Learning from a designed minibinder against a YdhG-like domain-containing protein

The target is a YdhG-like domain-containing protein from the Terrabacteria group.

Target sequence: MDKVFDRLRAILDPYLDALVVTVDGPGNFYLNTADVASNGRPRAFGGVQTKKNYVSYHLMPVYENPDLLRDISPKLRARMQGKSCFNFKTVDEDLFAQLADLTGRGYSDFEMQGKLSNG

Starting binder, a minibinder of 93 residues: MSVPESLEVIDTSLKRIVKTPDPEKGADEVVKILFEFARDAKSEYGEYYLDQGKQALDDLAEEAEEEGDKEGAKRSREIKKYVEERFEQARAQ

Structure prediction before any mutation:
Amino acid sequence: MDKVFDRLRAILDPYLDALVVTVDGPGNFYLNTADVASNGRPRAFGGVQTKKNYVSYHLMPVYENPDLLRDISPKLRARMQGKSCFNFKTVDEDLFAQLADLTGRGYSDFEMQGKLSNG
Amino acid sequence: MSVPESLEVIDTSLKRIVKTPDPEKGADEVVKILFEFARDAKSEYGEYYLDQGKQALDDLAEEAEEEGDKEGAKRSREIKKYVEERFEQARAQ
Repeated sequence: MDKVFDRLRAILDPYLDALVVTVDGPGNFYLNTADVASNGRPRAFGGVQTKKNYVSYHLMPVYENPDLLRDISPKLRARMQGKSCFNFKTVDEDLFAQLADLTGRGYSDFEMQGKLSNG
Repeated sequence: MSVPESLEVIDTSLKRIVKTPDPEKGADEVVKILFEFARDAKSEYGEYYLDQGKQALDDLAEEAEEEGDKEGAKRSREIKKYVEERFEQARAQ
């Protein structure tokens, strides 16, 4: 699980300067944007959580805009749980590369929608 | 409460609730907790918290099986079944 967590967590590295780290601990990493969601709380971007038997990658842009999922591969789609989480038991380089691309598209979508900062 | 704080509360609460002897009462407690989170986030994170609760019940059942606790695994699955029934009833209204 530690290797799976580290590899998924690394997908978020390009975005750390622009996002707010709210949790950074063993097997638990989470990011908000600087925006405030309609419920008055900081808008969630996503994170990585180690569970007993898998690591969960949470990506809230695809929860808020499911159209981002339109063209993802059947193998990546098969790893989804719910509307915004991707679960992995092992490192999968191809799927992690696809997830990194999806994360970038999610970040760009939040930027276009004005969801990265109070503007 | 932030999303990660909410997820920790959900996980901690469900670990306690699955030990409830009556799975229907356990399911009532789960639904109450998840709807409190989903109510505040209905337009933002409503289904997100409901899905997280169902996954936590699956995780608890799997963990109980791994520890040889067949009764605990069965209880967690029964609680999830009643929770799903209550979600379906709520959606139909």

No measured binding data support what follows; the structures and the outcomes alike are computed predictions.

The first variant carried Tyr45Lys/Asp51Ser/Glu63Arg. In the starting binder, loop residue Tyr45 lay against the target's Met60 and Tyr63 and hydrogen-bonded to the backbone of its Ala44. In helix 3, Asp51 made a backbone hydrogen bond to the target's Gln81, and Glu63 rested on its Lys52. The outcome of the three substitutions for engagement of the target was predicted to be a large loss, and the starting binder remained the running best. The model found no placement it could trust, so there were no new contacts to read. Losing an aromatic ring at 45 and placing Arg63 near a target lysine are both plausible causes, but they were not separated.

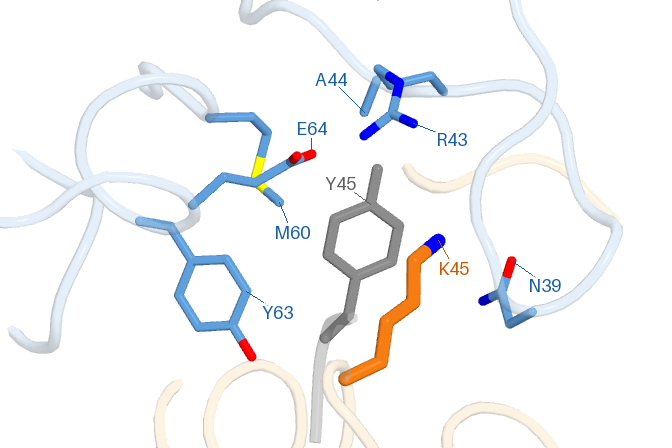
Close-up of Tyr45Lys, with the old side chain in gray, the new one in orange and the target's Asn39, Arg43, Ala44, Met60, Tyr63 and Glu64 in blue. In every panel, a dashed line is a polar contact in that particular model; the text goes by what most predictions agree on, which may be fewer bonds.

The next variant was Met1Ile/Asp11Glu/Asp59Leu. Met1 made a backbone hydrogen bond to the target's Arg41, Asp11 in helix 1 formed a salt bridge with its Lys51, and Asp59 in helix 3 hydrogen-bonded to its Tyr54. Predicted binding affinity following these substitutions turned out lower, so none was kept. Ile1 and Glu11 had only faint contact with their old partners, and Leu59 still lay on Tyr54 but could not hydrogen-bond through its side chain. The likely reason is lost polar contact, even though Glu11 kept its charge.

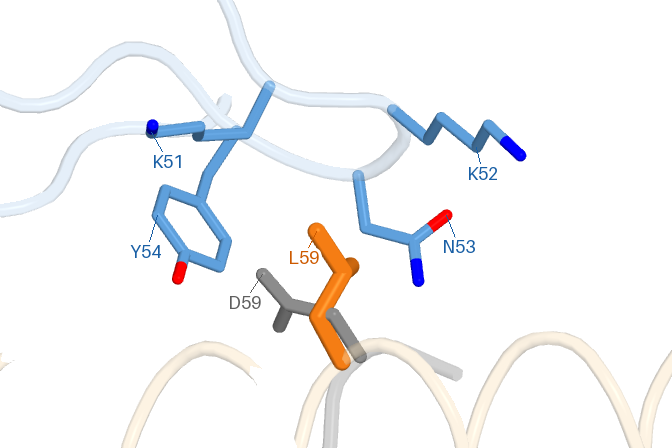
Close-up of Asp59Leu, with the target's Lys51, Lys52, Asn53 and Tyr54.

Leu7Gln/Glu8Arg changed two neighbors in helix 1. Leu7 sat at the edge of the target's Gln49 and His58, while Glu8 had no lasting contact. Applied to this binder, the pair was predicted to be detrimental to binding the target, and the running best stood. Gln7 gained a hydrogen bond to His58, yet elsewhere the binder's Glu44 lost its salt bridge with the target's Arg43. One new polar contact apparently did not make up for the disturbance.

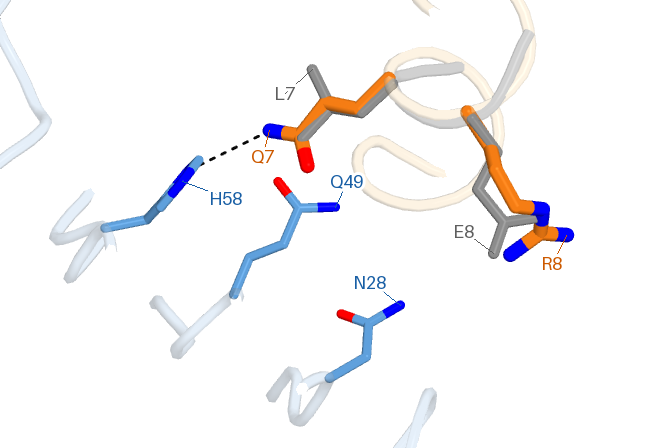
Close-up of Leu7Gln and Glu8Arg, with the target's Asn28, Gln49 and His58.

Asp51Ser/Glu63Leu returned to two helix 3 positions. Asp51 held the target's Gln81 through its backbone and touched Gly82; Glu63 lay on Lys52. The outcome for engagement of the target was predicted to be no change, and the substitutions were not carried forward. Ser51 kept the backbone hydrogen bond and added one from its side chain, while Leu63 still covered Lys52. With the main contacts preserved, a neutral result is unsurprising.

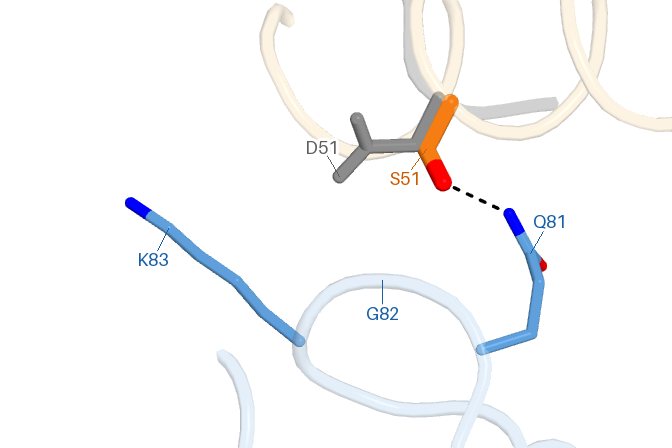
Close-up of Asp51Ser, with the target's Gln81, Gly82 and Lys83.

Ser43Thr/Glu63Pro/Glu67Arg came next. Ser43, in the loop, had no lasting contact; Glu63 lay on the target's Lys52, and Glu67 formed a salt bridge with that same lysine. Predicted affinity turned out lower, leaving the running best in place. Pro63 made little contact, Arg67 made none that lasted, and the binder's Glu66 also lost its salt bridge with Lys52. Swapping an acid for a base beside a target lysine probably hurt, though proline within a helix is another suspect.

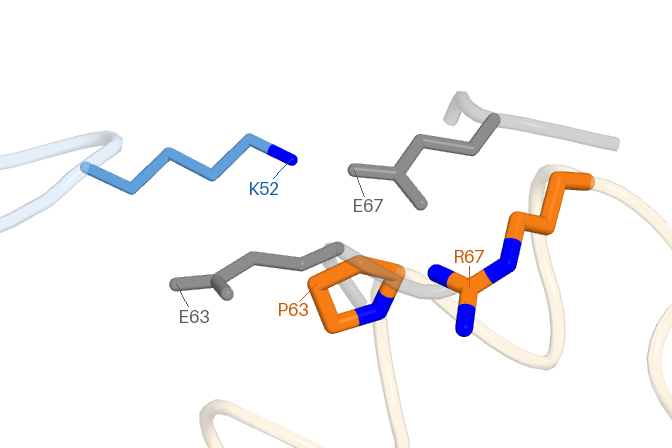
Close-up of Glu63Pro and Glu67Arg, with the target's Lys52.

Glu44Val/Tyr45Trp/Glu63Thr altered two loop residues and one in helix 3. Glu44 hydrogen-bonded to the target's Ser38 and formed a salt bridge with Arg43, but also sat near the like-charged Glu64. Tyr45 lay on Met60 and Tyr63, and Glu63 on Lys52. Together the substitutions were predicted to be detrimental to binding the target, and they were dropped. Val44 kept only its backbone hydrogen bond to Tyr63 and a contact with that ring; Trp45 shifted toward Ala37 and Asn39. Valine cannot replace the charged contact, and the bulkier tryptophan may have displaced its surroundings.

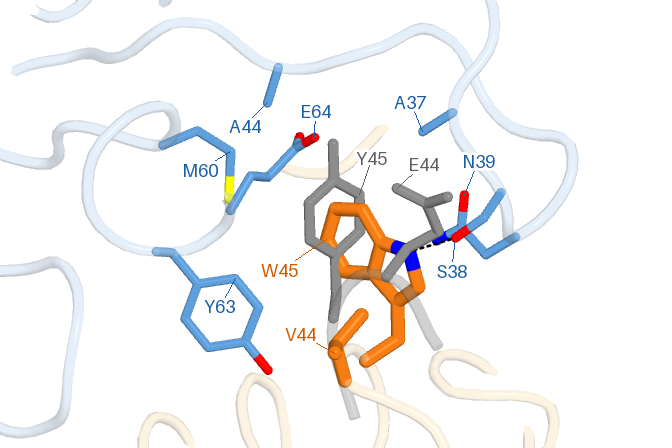
Close-up of Tyr45Trp and Glu44Val, with the target's Ala37, Ser38, Asn39, Ala44, Met60, Tyr63 and Glu64.

Met1Asp/Asp40Gln touched two residues that met the target's Arg41: Met1 through its backbone, and Asp40, in helix 2, through a salt bridge. The outcome for engagement of the target was predicted to be no change, so the running best was kept. Asp1 preserved the backbone hydrogen bond, and Gln40 replaced the salt bridge with a hydrogen bond. A polar, uncharged side chain seems to have sufficed here.

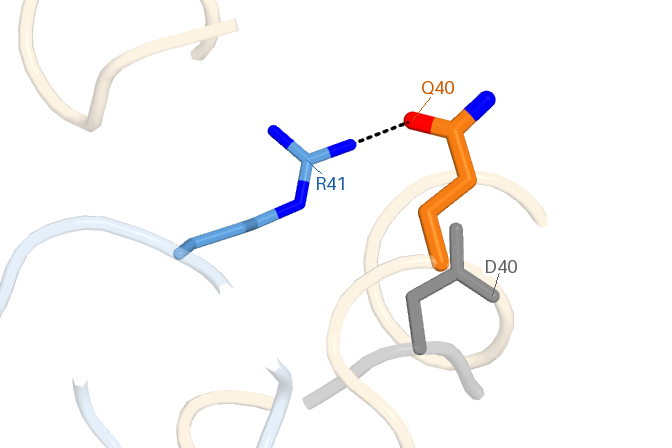
Close-up of Asp40Gln, with the target's Arg41.

Leu7Glu/Glu8Arg/Glu47Tyr followed. Leu7 had its marginal contact with the target's Gln49 and His58, Glu8 had none that lasted, and Glu47 in helix 3 made a backbone hydrogen bond to Tyr63 while lying against Tyr63 and Lys83. Predicted affinity turned out lower, and nothing was carried forward. Glu7 stayed marginal, whereas Tyr47 kept Lys83 but lost Tyr63. Removing an acid beside a target lysine may have contributed.

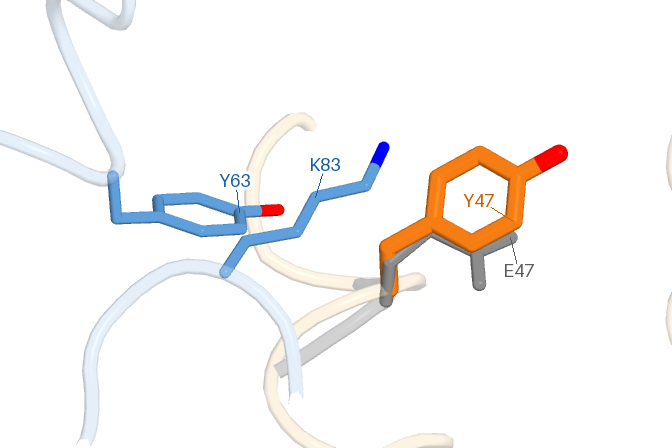
Close-up of Glu47Tyr, with the target's Tyr63 and Lys83.

Lys42Arg/Glu44Asp kept the charge at both loop positions. Lys42 had no lasting contact; Glu44 held the target's Ser38 and Arg43, with Glu64 close by. The pair was predicted to be strongly beneficial for binding the target and became the running best. Arg42 formed a salt bridge with Asp35, hydrogen-bonded to the backbone of Asp35 and Arg41, and covered Ala37. Asp44 gave up the Ser38 and Arg43 contacts but kept its backbone hydrogen bond to Tyr63. The new contacts of Arg42 probably outweighed those losses, though the two substitutions were not tested apart.

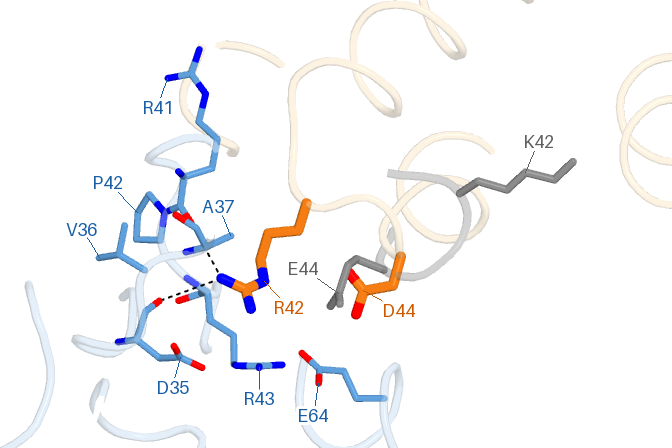
Close-up of Glu44Asp and Lys42Arg, with the target's Asp35, Val36, Ala37, Arg41, Pro42, Arg43 and Glu64.

On that background came Gln55Asn/Asp59Leu. Gln55 now lay on the target's Tyr54 and Gln81 and hydrogen-bonded to Asn87, while Asp59 hydrogen-bonded to Tyr54. The outcome for engagement of the target was predicted to be a large loss, and both were rejected. The shorter Asn55 reached Gln81 but not Asn87, and Leu59 made only slight contact. Lost reach and lost polarity are likely reasons; Arg42 also lost its salt bridge with Asp35.

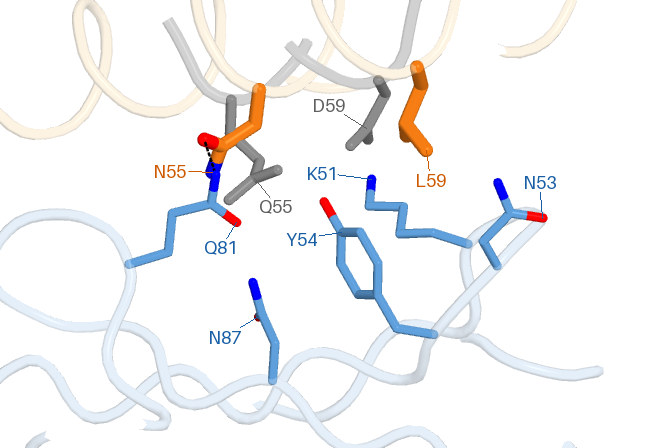
Close-up of Gln55Asn and Asp59Leu, with the target's Lys51, Asn53, Tyr54, Gln81 and Asn87.

Arg42Gln/Tyr48Val tested the new arginine and a helix 3 tyrosine. Arg42 had the contacts just described; Tyr48 hydrogen-bonded to the target's Tyr30 and His58 and lay on Met60 and Tyr63. Predicted affinity turned out much lower, so the running best stayed. Gln42 touched only Asn39, and Val48 kept the greasy contacts but neither side-chain hydrogen bond. Loss of charge at 42 and of the hydroxyl at 48 could each explain this.

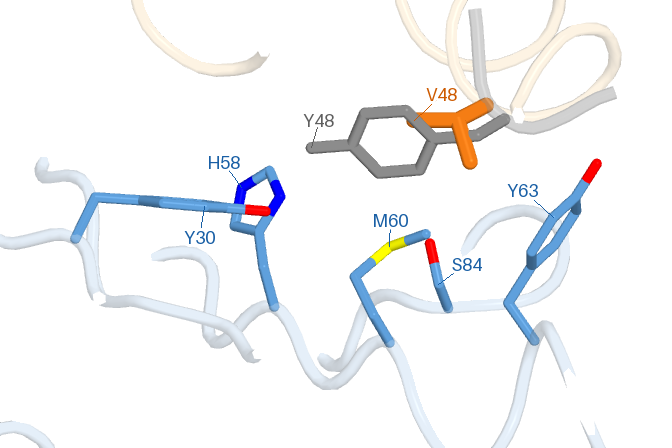
Close-up of Tyr48Val, with the target's Tyr30, His58, Met60, Tyr63 and Ser84.

Asp44Glu/Tyr48Phe/Glu63Asp combined one reversal with two new changes. Asp44 held the target's Tyr63 through its backbone, Tyr48 made its two side-chain hydrogen bonds, and Glu63 lay on Lys52. The set was predicted to be strongly detrimental to binding the target and was discarded. Glu44 regained Ser38 and Arg43, and Asp63 formed a salt bridge with Lys52, but Phe48 lost Tyr30 and His58 as hydrogen-bonding partners. The missing hydroxyl is the clearest local deficit.

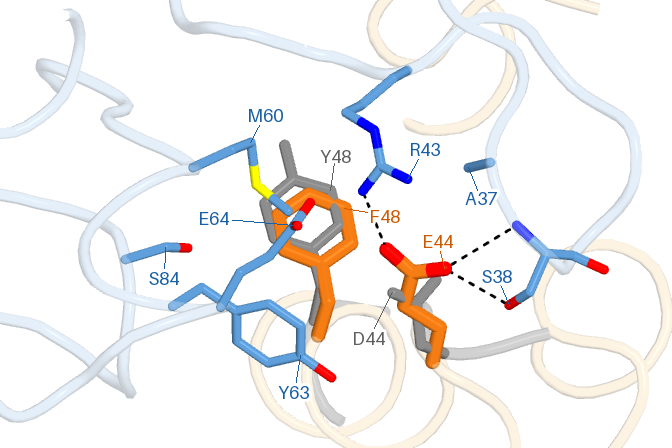
Close-up of Tyr48Phe and Asp44Glu, with the target's Ala37, Ser38, Arg43, Met60, Tyr63, Glu64 and Ser84.

Tyr48Phe/Gln52Asn/Glu67Lys repeated that phenylalanine in different company. Tyr48 had the same contacts as before, Gln52 was marginal to the target's His58 and Cys85, and Glu67 had no lasting contact. The outcome for engagement of the target was predicted to be a loss, and the running best was unchanged. Phe48 again kept its ring contacts without the two hydrogen bonds, while positions 52 and 67 looked as they had. This points to the hydroxyl, without proving it.

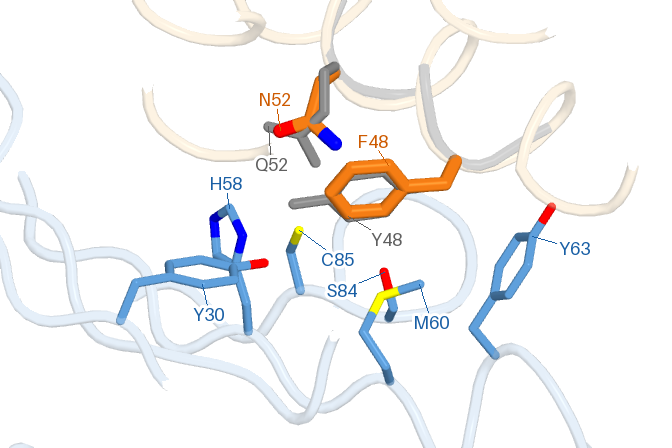
Close-up of Tyr48Phe and Gln52Asn, with the target's Tyr30, His58, Met60, Tyr63, Ser84 and Cys85.

Ser2Ile/Ala41Ser/Gln52Asn came next. Ser2, near the start of the chain, only grazed the target's Arg41; Ala41 made a backbone hydrogen bond to Asn39; Gln52 was marginal. Predicted affinity turned out higher, and all three were carried forward. Ile2 now lay on Thr22 and Pro42, while Ser41 and Asn52 kept their former contacts. Added nonpolar surface at position 2 is the likeliest reason.

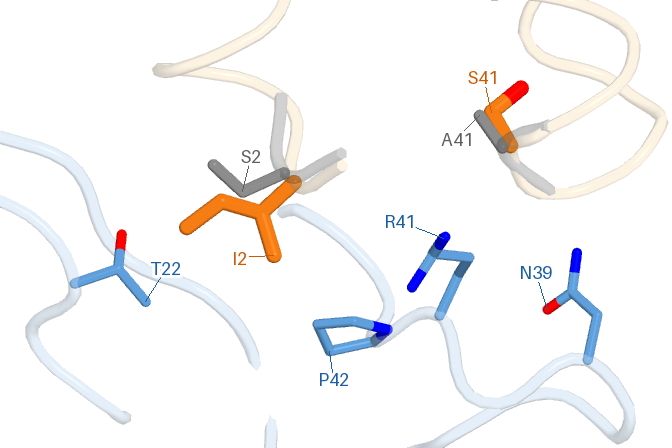
Close-up of Ala41Ser and Ser2Ile, with the target's Thr22, Asn39, Arg41 and Pro42.

Ser43Pro/Gly53Ala replaced a loop residue and a helix 3 residue, neither with lasting target contact. The pair was predicted to be beneficial for binding the target, and it joined the running best. Pro43 touched Arg43 and Glu64, while Ala53 still made no lasting contact. The new proline contact may have helped, but a steadier binder fold, which contacts cannot show, is also possible.

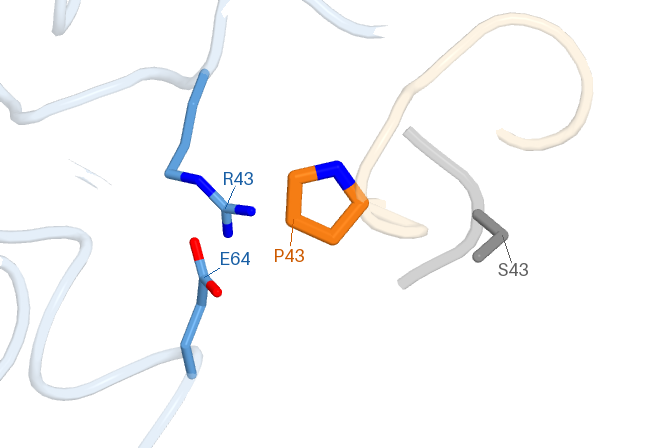
Close-up of Ser43Pro, the old binder laid onto the new pose, with the target's Arg43 and Glu64.

Leu7Phe/Glu63Asn enlarged one side chain and removed the charge from another. Leu7 skimmed the target's Tyr30, Gln49 and His58; Glu63 lay on Lys52. The outcome for engagement of the target was predicted to be a loss, and neither was kept. Phe7 made fuller contact with all three residues, but Asn63 nearly lost Lys52. The extra aromatic contact did not pay off, and the contacts do not clearly say why.

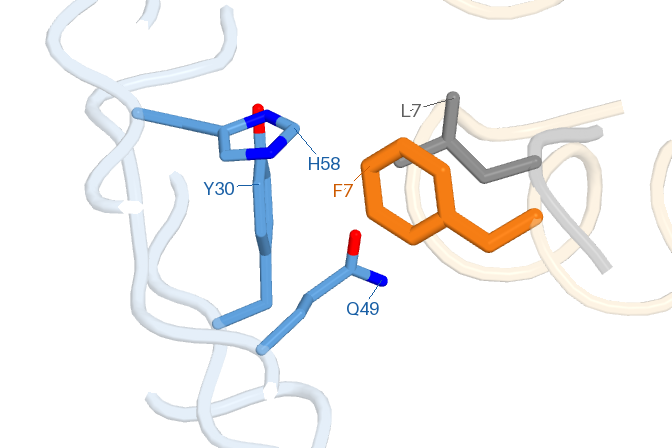
Close-up of Leu7Phe, with the target's Tyr30, Gln49 and His58.

Asp40Asn/Tyr45Ala/Lys54Ile was the last variant. Asp40 formed a salt bridge with the target's Arg41 and a backbone hydrogen bond to Asn39; Tyr45 lay on Ala44, Met60 and Tyr63; Lys54 had no lasting contact. Predicted affinity turned out much lower, and the running best stood. No reliable placement emerged, so no new contacts can be compared. Removing the ring at 45 is a reasonable suspect, but not an isolated one.

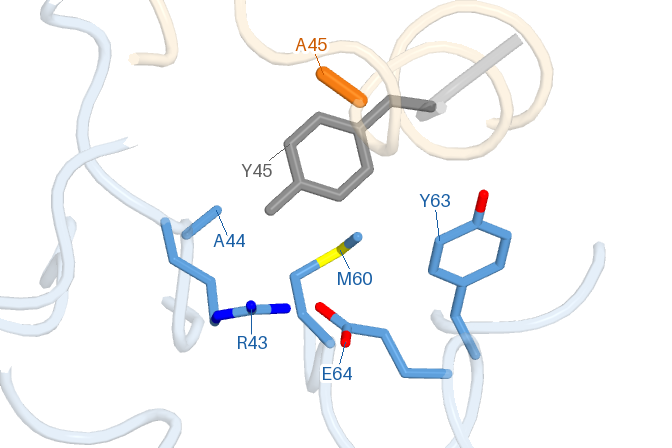
Close-up of Tyr45Ala, with the target's Arg43, Ala44, Met60, Tyr63 and Glu64.

The overall best is therefore the design carrying Ser2Ile, Ala41Ser, Lys42Arg, Ser43Pro, Glu44Asp, Gln52Asn and Gly53Ala, predicted to be far better than the starting binder.

Final binder sequence: MIVPESLEVIDTSLKRIVKTPDPEKGADEVVKILFEFARDSRPDYGEYYLDNAKQALDDLAEEAEEEGDKEGAKRSREIKKYVEERFEQARAQ

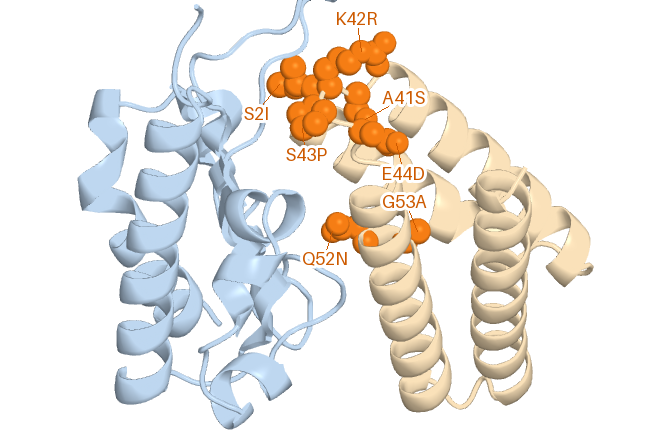
The whole final complex, with the target in pale blue, the binder in pale orange and the side chains that differ from the start as orange spheres.

For this target, the predictions favor a binder with tyrosines at 45 and 48. Tyr45 covers the target's Met60 and Tyr63, and every variant that replaced it was predicted to be worse, though always alongside other changes. Tyr48 appears to need both its ring and its hydroxyl, since valine and phenylalanine kept the ring contacts and still lost ground. Around them, acids suit the target's lysines: Asp11 meets Lys51, Glu47 meets Lys83 and Glu66 meets Lys52. Asp59 and Gln55 offer polar contacts to Tyr54 and Asn87, and leucine at 59 fared poorly in both combinations that included it. Position 40 needs a polar partner for Arg41, where glutamine looked as good as aspartate. Arginine at 42, a nonpolar residue at 2 and proline at 43 all arrived in predicted gains, but none was tested alone. Position 63 looks more forgiving, as leucine there was neutral alongside Asp51Ser. What to avoid is basic side chains facing the lysines, lost hydroxyls or rings at the central tyrosines, and casual changes to Leu7, whose three replacements all came in variants predicted to be worse.